# Side-chain substitutions in a minibinder against a predicted CoA-binding protein

Target, a predicted CoA-binding protein from Bacillaceae (possibly one domain of it): MVKHNSDQIKKLFTNTKTIAVVGLSDNPNRISYQVSRVMQSAGFKIIPVNPNIESALDEPAYATLYDIPESIEIVNVFRKSIFLKDIARATYNIGCPVLWAQQGVIDEELNCLYNDKLIVIMDTCIKLAYQQIGINRHN

Starting design, an 87-residue minibinder: MEETKRLLRALIEEADRLIAENPGTPYGEALRFIRSALAEILEAAERGEPLSEISRRLVAEYRQRFGPKPADEDEQDLVAAMYFFIV

Structure prediction before any mutation:
Amino acid sequence: MVKHNSDQIKKLFTNTKTIAVVGLSDNPNRISYQVSRVMQSAGFKIIPVNPNIESALDEPAYATLYDIPESIEIVNVFRKSIFLKDIARATYNIGCPVLWAQQGVIDEELNCLYNDKLIVIMDTCIKLAYQQIGINRHN
Amino acid sequence: MEETKRLLRALIEEADRLIAENPGTPYGEALRFIRSALAEILEAAERGEPLSEISRRLVAEYRQRFGPKPADEDEQDLVAAMYFFIV
Repeated sequence: MVKHNSDQIKKLFTNTKTIAVVGLSDNPNRISYQVSRVMQSAGFKIIPVNPNIESALDEPAYATLYDIPESIEIVNVFRKSIFLKDIARATYNIGCPVLWAQQGVIDEELNCLYNDKLIVIMDTCIKLAYQQIGINRHN
Repeated sequence: MEETKRLLRALIEEADRLIAENPGTPYGEALRFIRSALAEILEAAERGEPLSEISRRLVAEYRQRFGPKPADEDEQDLVAAMYFFIV
């Protein structure tokens, strides 16, 4: 697992307006919803990517990453690890520079496969990382 | 805090359902740990205690026992719940 330092993470968030969230649920009792709501409240535009819902967090949902009609700076993943290679390929193909997989979402081959093609963060909560950057700025 | 307790209760209920469906397996063992961890966090919330330190400890214990590994969608959500309250 490749770790990123706090300066790299700050830069990623500074450069981010829009986050596509693969596996975002429209059920408030799911953690994908709660994490994405926190990020939306922080000012990021959230685009749900989930073929099984019509919308979440007052945003229309898209069935795939390829259906999104705008540029995306982070693809955030709440899906099983077995899908992560396919999601990484889609992330690269749509020109998004960052793949960010949540806790438990890991593919050990991705860093090698996408070296210098994508910034790959895995097994890491995007909400926690964002909140820790704010703590660092206050210190 | 009422929203936090409601979320935790819903997640514990889901964990109980998944445990009942997966008795005596390594997946079921992980689910039992997560269920117990969420219950500890809920108890702290009911006492009005800060949740970050207890959650950080439980996450460390989870990772020590189960490590990074693929999870299905429902377990992934339950794992993420232990992290959610870390500040």

The site combined a stretch of the target from P28 to R37, a basic loop around R79 and K80, a loop from Q103 to I106, and a patch including D123, K127 and L128. Binder helix 4 lay across the middle, touching target R30, I31, F78, R79, Q103 and V105 and reaching K127. Helix 1 met target N29, Q34 and R37, and helix 3 formed a salt bridge to target D123.

All structures and effects described here came from computational prediction, and none was confirmed by experiment. In each round a script made substitutions in the parent, the best design up to that point, and the variant was compared with it.

## The surface around target I31

Round 1 made A81G in binder helix 4, where the alanine had packed against target I31. The predicted effect was negative, and the starting design remained the parent. The variant could not be placed on the target with confidence, so its contacts were unknown. Losing the methyl group may have removed a useful hydrophobic contact, and glycine also tends to loosen a helix.

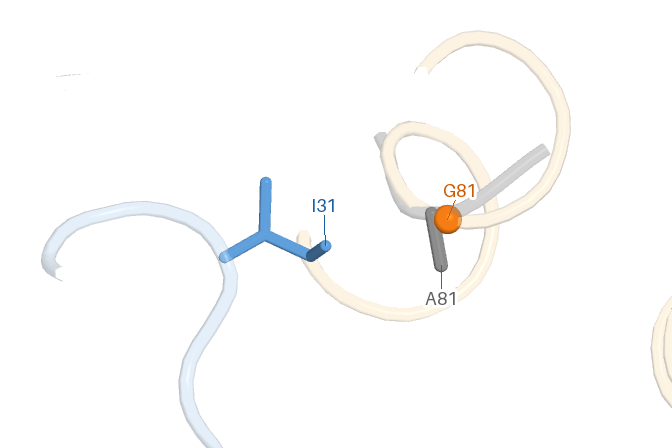
A81G beside target I31, with the old side chain in gray, the new one in orange and target residues in blue. Throughout, dashed lines are the polar contacts of just the one model drawn; only those that persist from model to model count as bonds in the text.

Round 2 combined L11E in helix 1 with P68E in the loop before helix 4. L11 had grazed target N29 and I31, while P68 had grazed target I106 and D123. The variant was expected to be a weaker binder and was dropped. Again there was no reliable pose. Charge in place of a helical leucine could have disturbed packing, and an acid near target D123 could have been repelled, but the two effects could not be separated.

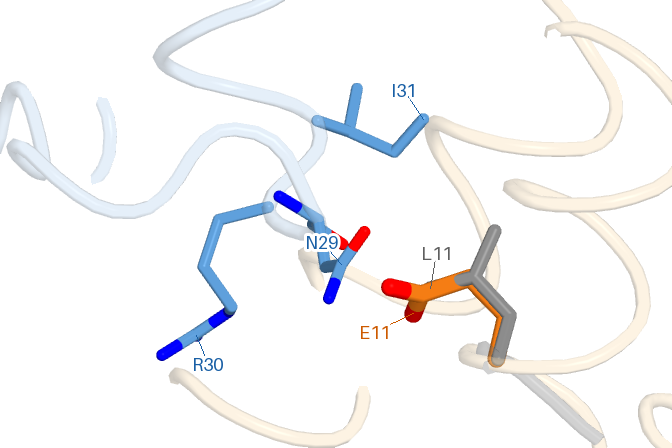
L11E near target N29, R30 and I31, with the variant laid onto the parent's pose.

## Helix 4 and the target's 78–81 and 103–106 segments

In round 3, helix 4 received Q76L and A80G. Q76 had rested against target F78 and V105, and A80 against target I31. The modelled interface improved greatly, and this variant became the parent. L76 packed against target R79, G104 and V105, whereas G80 kept only a faint touch on I31. Leucine probably suited this largely nonpolar spot better than a polar amide, although the glycine may also have let the helix settle differently. Neither substitution was tested alone.

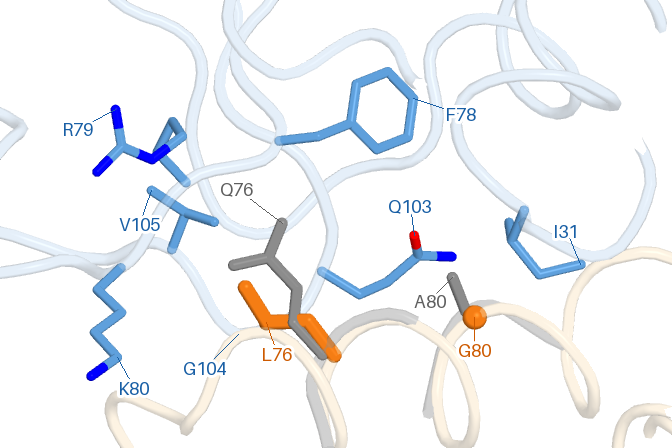
Q76L and A80G among target I31, F78, R79, G104 and V105.

Round 4 introduced K69Q in the loop before helix 4, where the lysine had only brushed target G104. The predicted effect was strongly positive, and the substitution was carried forward. Q69 hydrogen-bonded to target S81 and packed against I106. Its neighbours adjusted too: binder P68 now packed on target I106, P70 moved from target S81 to G104, and E73 gained a backbone hydrogen bond to target R30, while F84 lost contact with target V38. A neutral amide seemed to anchor the loop, and removing a positive charge near target R79 and K80 may have helped.

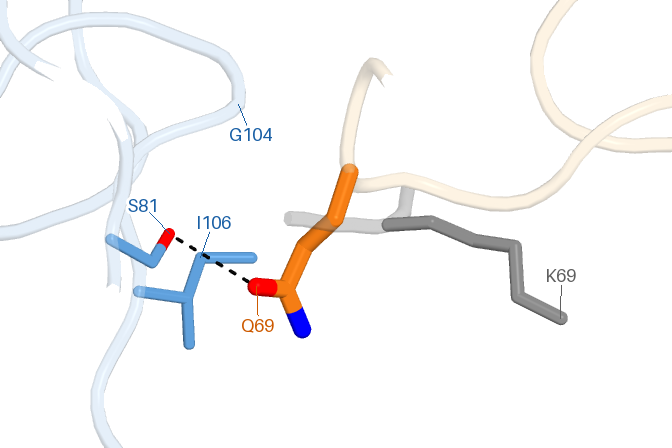
K69Q with target S81, G104 and I106.

L76R followed in round 5, replacing the leucine that sat against target R79, G104 and V105. The modelled interface deteriorated sharply, so leucine stayed. R76 hydrogen-bonded to the backbone of target F78 and packed on F78 and R79, but it left G104 and V105, and binder E73 lost its backbone bond to target R30. The new hydrogen bond apparently did not repay the lost packing and the cost of a positive charge beside target R79.

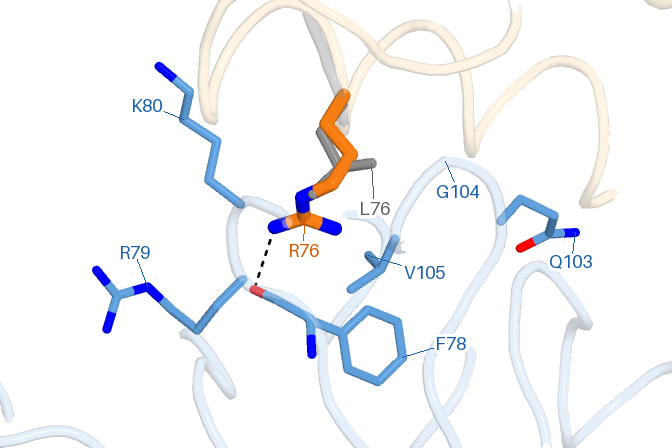
L76R among target F78, R79, G104 and V105.

## The target's basic residues and their surroundings

Round 6 paired E3D in helix 1 with E73P in helix 4. E3 had formed a salt bridge with target R37. E73 had formed one with target R79, packed on R79 and K80, and made backbone hydrogen bonds involving target R30 and K80. This variant was expected to be a much weaker binder and was discarded. D3 made no lasting contact, presumably being too short, and P73 kept only packing against K80. Both salt bridges were gone, so either substitution could have driven the loss.

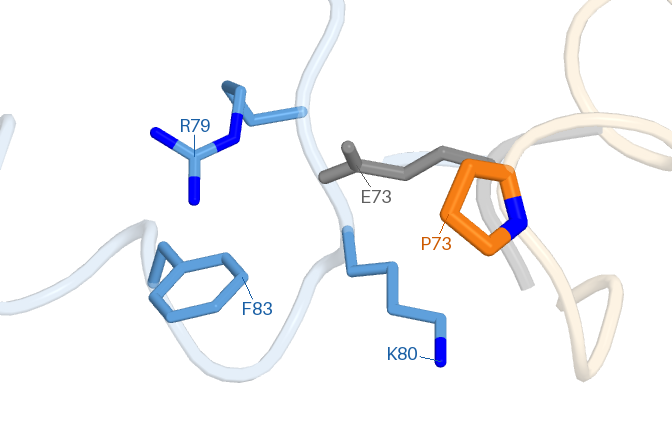
E73P beside target R79 and K80.

Round 7 tested E73D with Y83F, both in helix 4. E73 had engaged target R30, R79 and K80, and Y83 had packed against target Q103. The predicted effect was about neutral, and the parent was retained. D73 preserved the salt bridge and hydrogen bonds, though not the packing on K80. The new phenylalanine still lay against target Q103, and binder L76 gained contact with target F78. Unless opposing effects cancelled, neither the longer acid nor the tyrosine hydroxyl seemed essential.

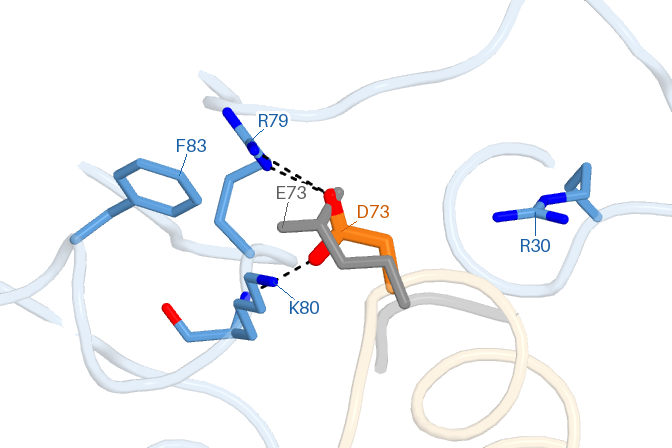
E73D with target R30, R79 and K80.

The substitutions in round 8 were L11R and D77E. L11 had been in marginal contact with target N29 and I31. D77, in helix 4, had packed on target R30 and I31, with a salt bridge to R30 and a hydrogen bond to the I31 backbone. The modelled interface deteriorated, and neither was kept. R11 packed on target N29 and bonded to its backbone, but brought a positive charge close to R30. E77 retained the packing and hydrogen bond without the salt bridge, and binder E73 lost its backbone bond to R30. Both substitutions plausibly worsened the electrostatics around that arginine.

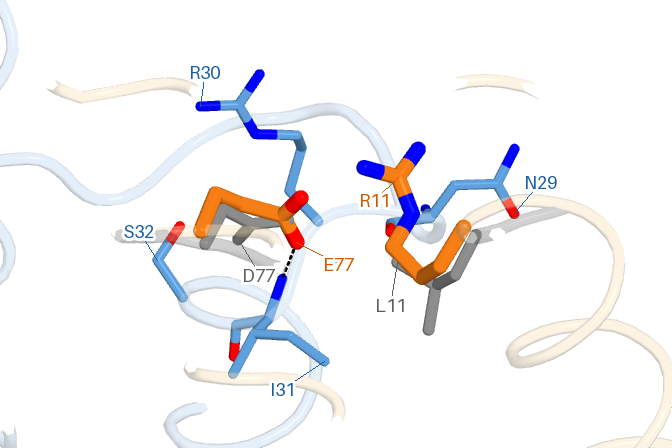
D77E and L11R with target N29, R30, I31 and S32.

Round 9 made E3R and D77Y, at the acids that had paired with target R37 and R30, respectively. The predicted effect was strongly negative, and the parent stood. No dependable pose emerged. The likely problems were an arginine facing target R37 and a bulky, uncharged ring replacing a compact acid, in unknown proportions.

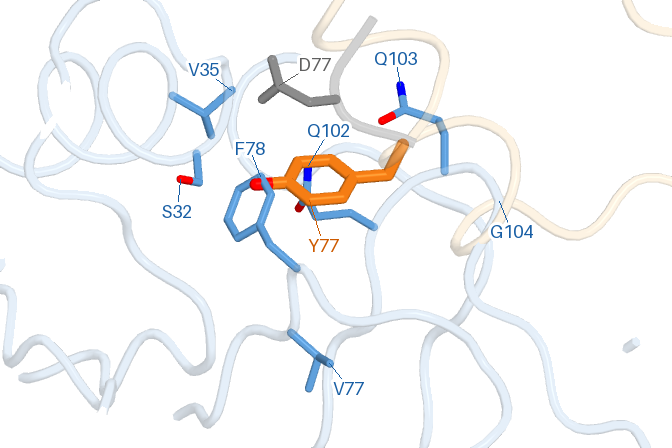
D77Y with target S32, V35, F78 and Q103, the variant laid onto the parent's pose.

Round 10 joined R63N in helix 3 with E73L. R63 had made the salt bridge to target D123, and E73 the one to target R79 along with its bonds to R30 and K80. The variant was rejected, as it was expected to bind far more weakly. N63 had no persistent partner and L73 only grazed target K80. Binder P68 and Q69 came away from target I106, and Q69 lost its bond to S81. Further along, binder Y83, F84 and I86 gained contacts with target L128, V38 and K127, respectively. The binder appeared to have shifted after losing charged anchors, and the new contacts did not compensate.

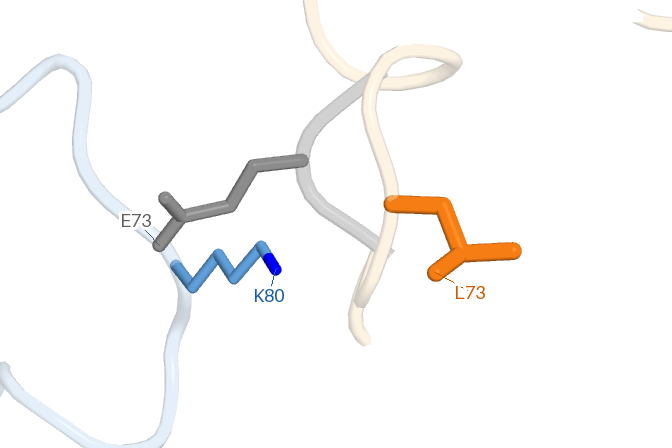
E73L near target K80, with the parent laid onto the variant's pose.

Round 11 combined P68A with E73D. P68 had packed against target I106, and E73 had contacted target R30, R79 and K80. The modelled interface improved, and both substitutions passed into the new parent. A68 only lightly touched target G104 and I106, while D73 kept the salt bridge and hydrogen bonds. Binder L76 added packing on target F78, and D77 added a hydrogen bond to the backbone of target S32. Since E73D had been neutral alongside Y83F, the alanine may have helped by relaxing the loop, but no variant isolated it.

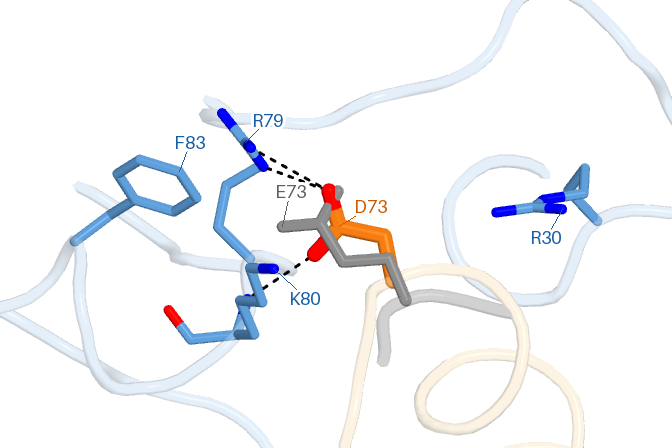
E73D with target R30, R79 and K80.

## The target's 103–106 loop and its neighbours

Round 12 made L76Y, where the leucine had been nestled among target F78, R79, G104 and V105. The predicted effect was large and negative, leaving the parent unchanged. Y76 touched only F78 and V105. Binder D73 lost its backbone bond to target R30 and its packing on R79, and D77 lost its bond to target S32, although F84 regained target V38. The ring was probably too large to let this end of helix 4 sit closely.

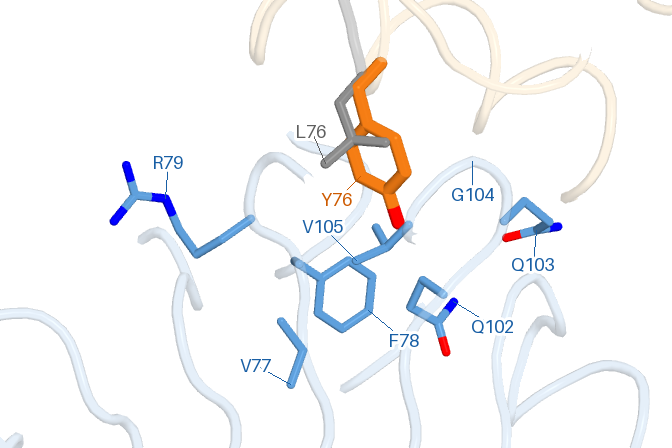
L76Y among target F78, R79, G104 and V105.

A68Y and Q69W were introduced together in round 13. A68 had skimmed target G104 and I106, and Q69 had bonded to target S81 and packed on I106. A much weaker binder was expected, and the pair was set aside. Y68 packed against target I106 and D123, but W69 merely grazed G104. Binder P70 lost target G104 and D77 lost its bond to target S32, while Y83 picked up target L128. Loss of the glutamine's hydrogen bond was a plausible cause, as was crowding by the aromatic rings.

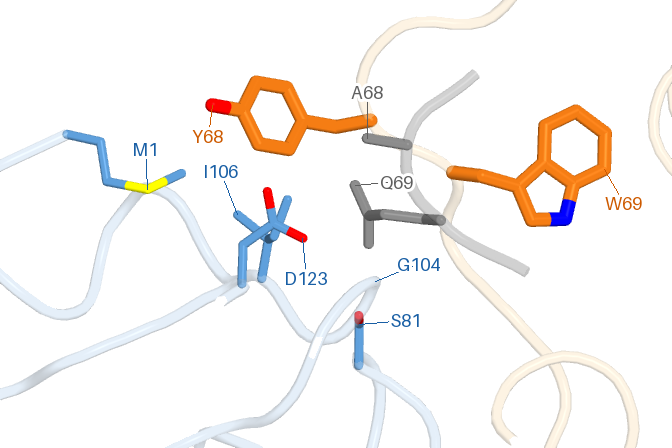
Q69W and A68Y with target S81, G104, I106 and D123.

## Target residues 29–32 and the rim of the site

Round 14 tested D77K with Y83L. D77 had packed on target R30 and I31, formed the salt bridge to R30 and bonded to the backbones of I31 and S32. Y83 had leaned on target Q103. The modelled interface deteriorated severely, and the parent was kept. The variant had no trustworthy pose. Lysine would likely repel R30 and could not accept the backbone hydrogen bonds, though losing the ring at binder position 83 may also have mattered.

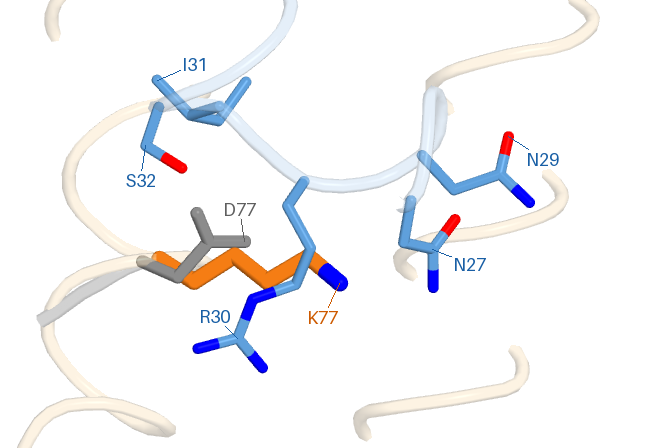
D77K with target N29, R30, I31 and S32, the variant laid onto the parent's pose.

In round 15, A10Q in helix 1 accompanied D77E. A10 had packed against target N29, and D77 had engaged target R30, I31 and S32. The predicted effect was negative, so neither went forward. Q10 still packed on N29. E77 kept the salt bridge and backbone bonds, shifted its packing from I31 to S32 and added a hydrogen bond to S32, while binder D73 lost its backbone bond to target R30. The contacts did not clearly explain the result, but that same bond had vanished with D77E in round 8, hinting that the longer acid displaced the helix.

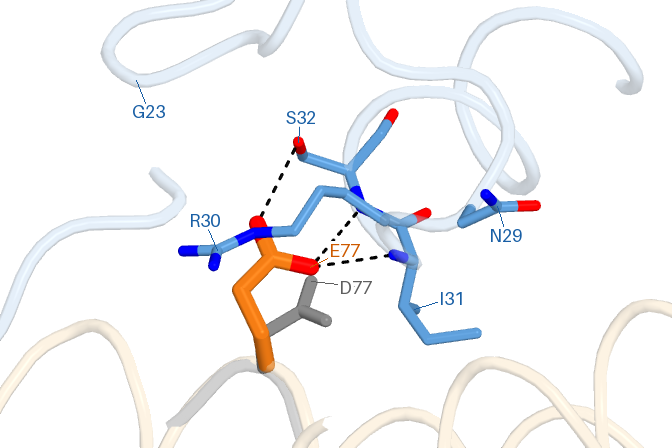
D77E with target N29, R30, I31 and S32.

Round 16 made R56L in helix 3, where the arginine had no regular contact with the target. The modelled interface was essentially unchanged, and the parent was retained. L56 made no regular contact either, consistent with a position outside the working interface.

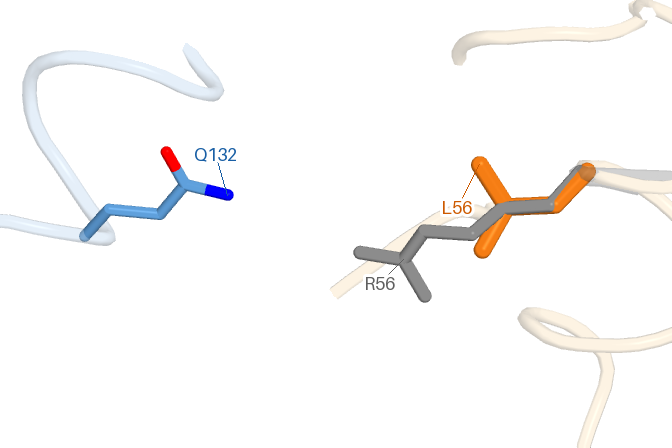
R56L with target Q132.

## The resulting design

The best design came from round 11 and carried P68A, K69Q, E73D, Q76L and A80G. It was expected to be a much stronger binder than the starting design, and its interface was predicted with confidence.

Final sequence: MEETKRLLRALIEEADRLIAENPGTPYGEALRFIRSALAEILEAAERGEPLSEISRRLVAEYRQRFGAQPADDDELDLVGAMYFFIV

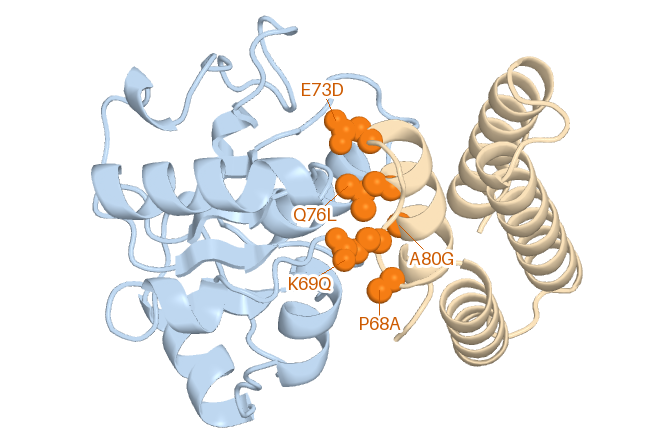
The whole final complex, with the target in pale blue, the binder in pale orange and side chains that differ from the start as orange spheres.

## What the predictions favored at this site

The predictions favored acids on binder helix 4 facing the target's arginines. Position 73 took aspartate or glutamate against target R79. Position 77 did best as aspartate, pairing with target R30 and bonding to the I31 and S32 backbone, and binder D74 also paired with R30 in the final model. The outer salt bridges, binder E3 to target R37 and binder R63 to target D123, appeared worth keeping, though neither was changed alone.

Alongside these charges, the models favored a close fit of moderately sized side chains. Leucine at binder position 76 filled the space among target F78, R79, G104 and V105, and glutamine at 69 linked target S81 and I106. Binder A81 and the untested F84 covered target I31. Small residues at 68 and 80 were part of improved variants, and either tyrosine or phenylalanine at 83 seemed acceptable against target Q103.

The choices to avoid, on these predictions, were arginine or tyrosine at binder position 76, glycine at 81 and a return to lysine at 69. Evidence from paired substitutions also argued against non-acidic residues at 73 or 77, glutamate at 77, charge at 11, large aromatics at 68 and 69, and positive charges facing target R30 or R37.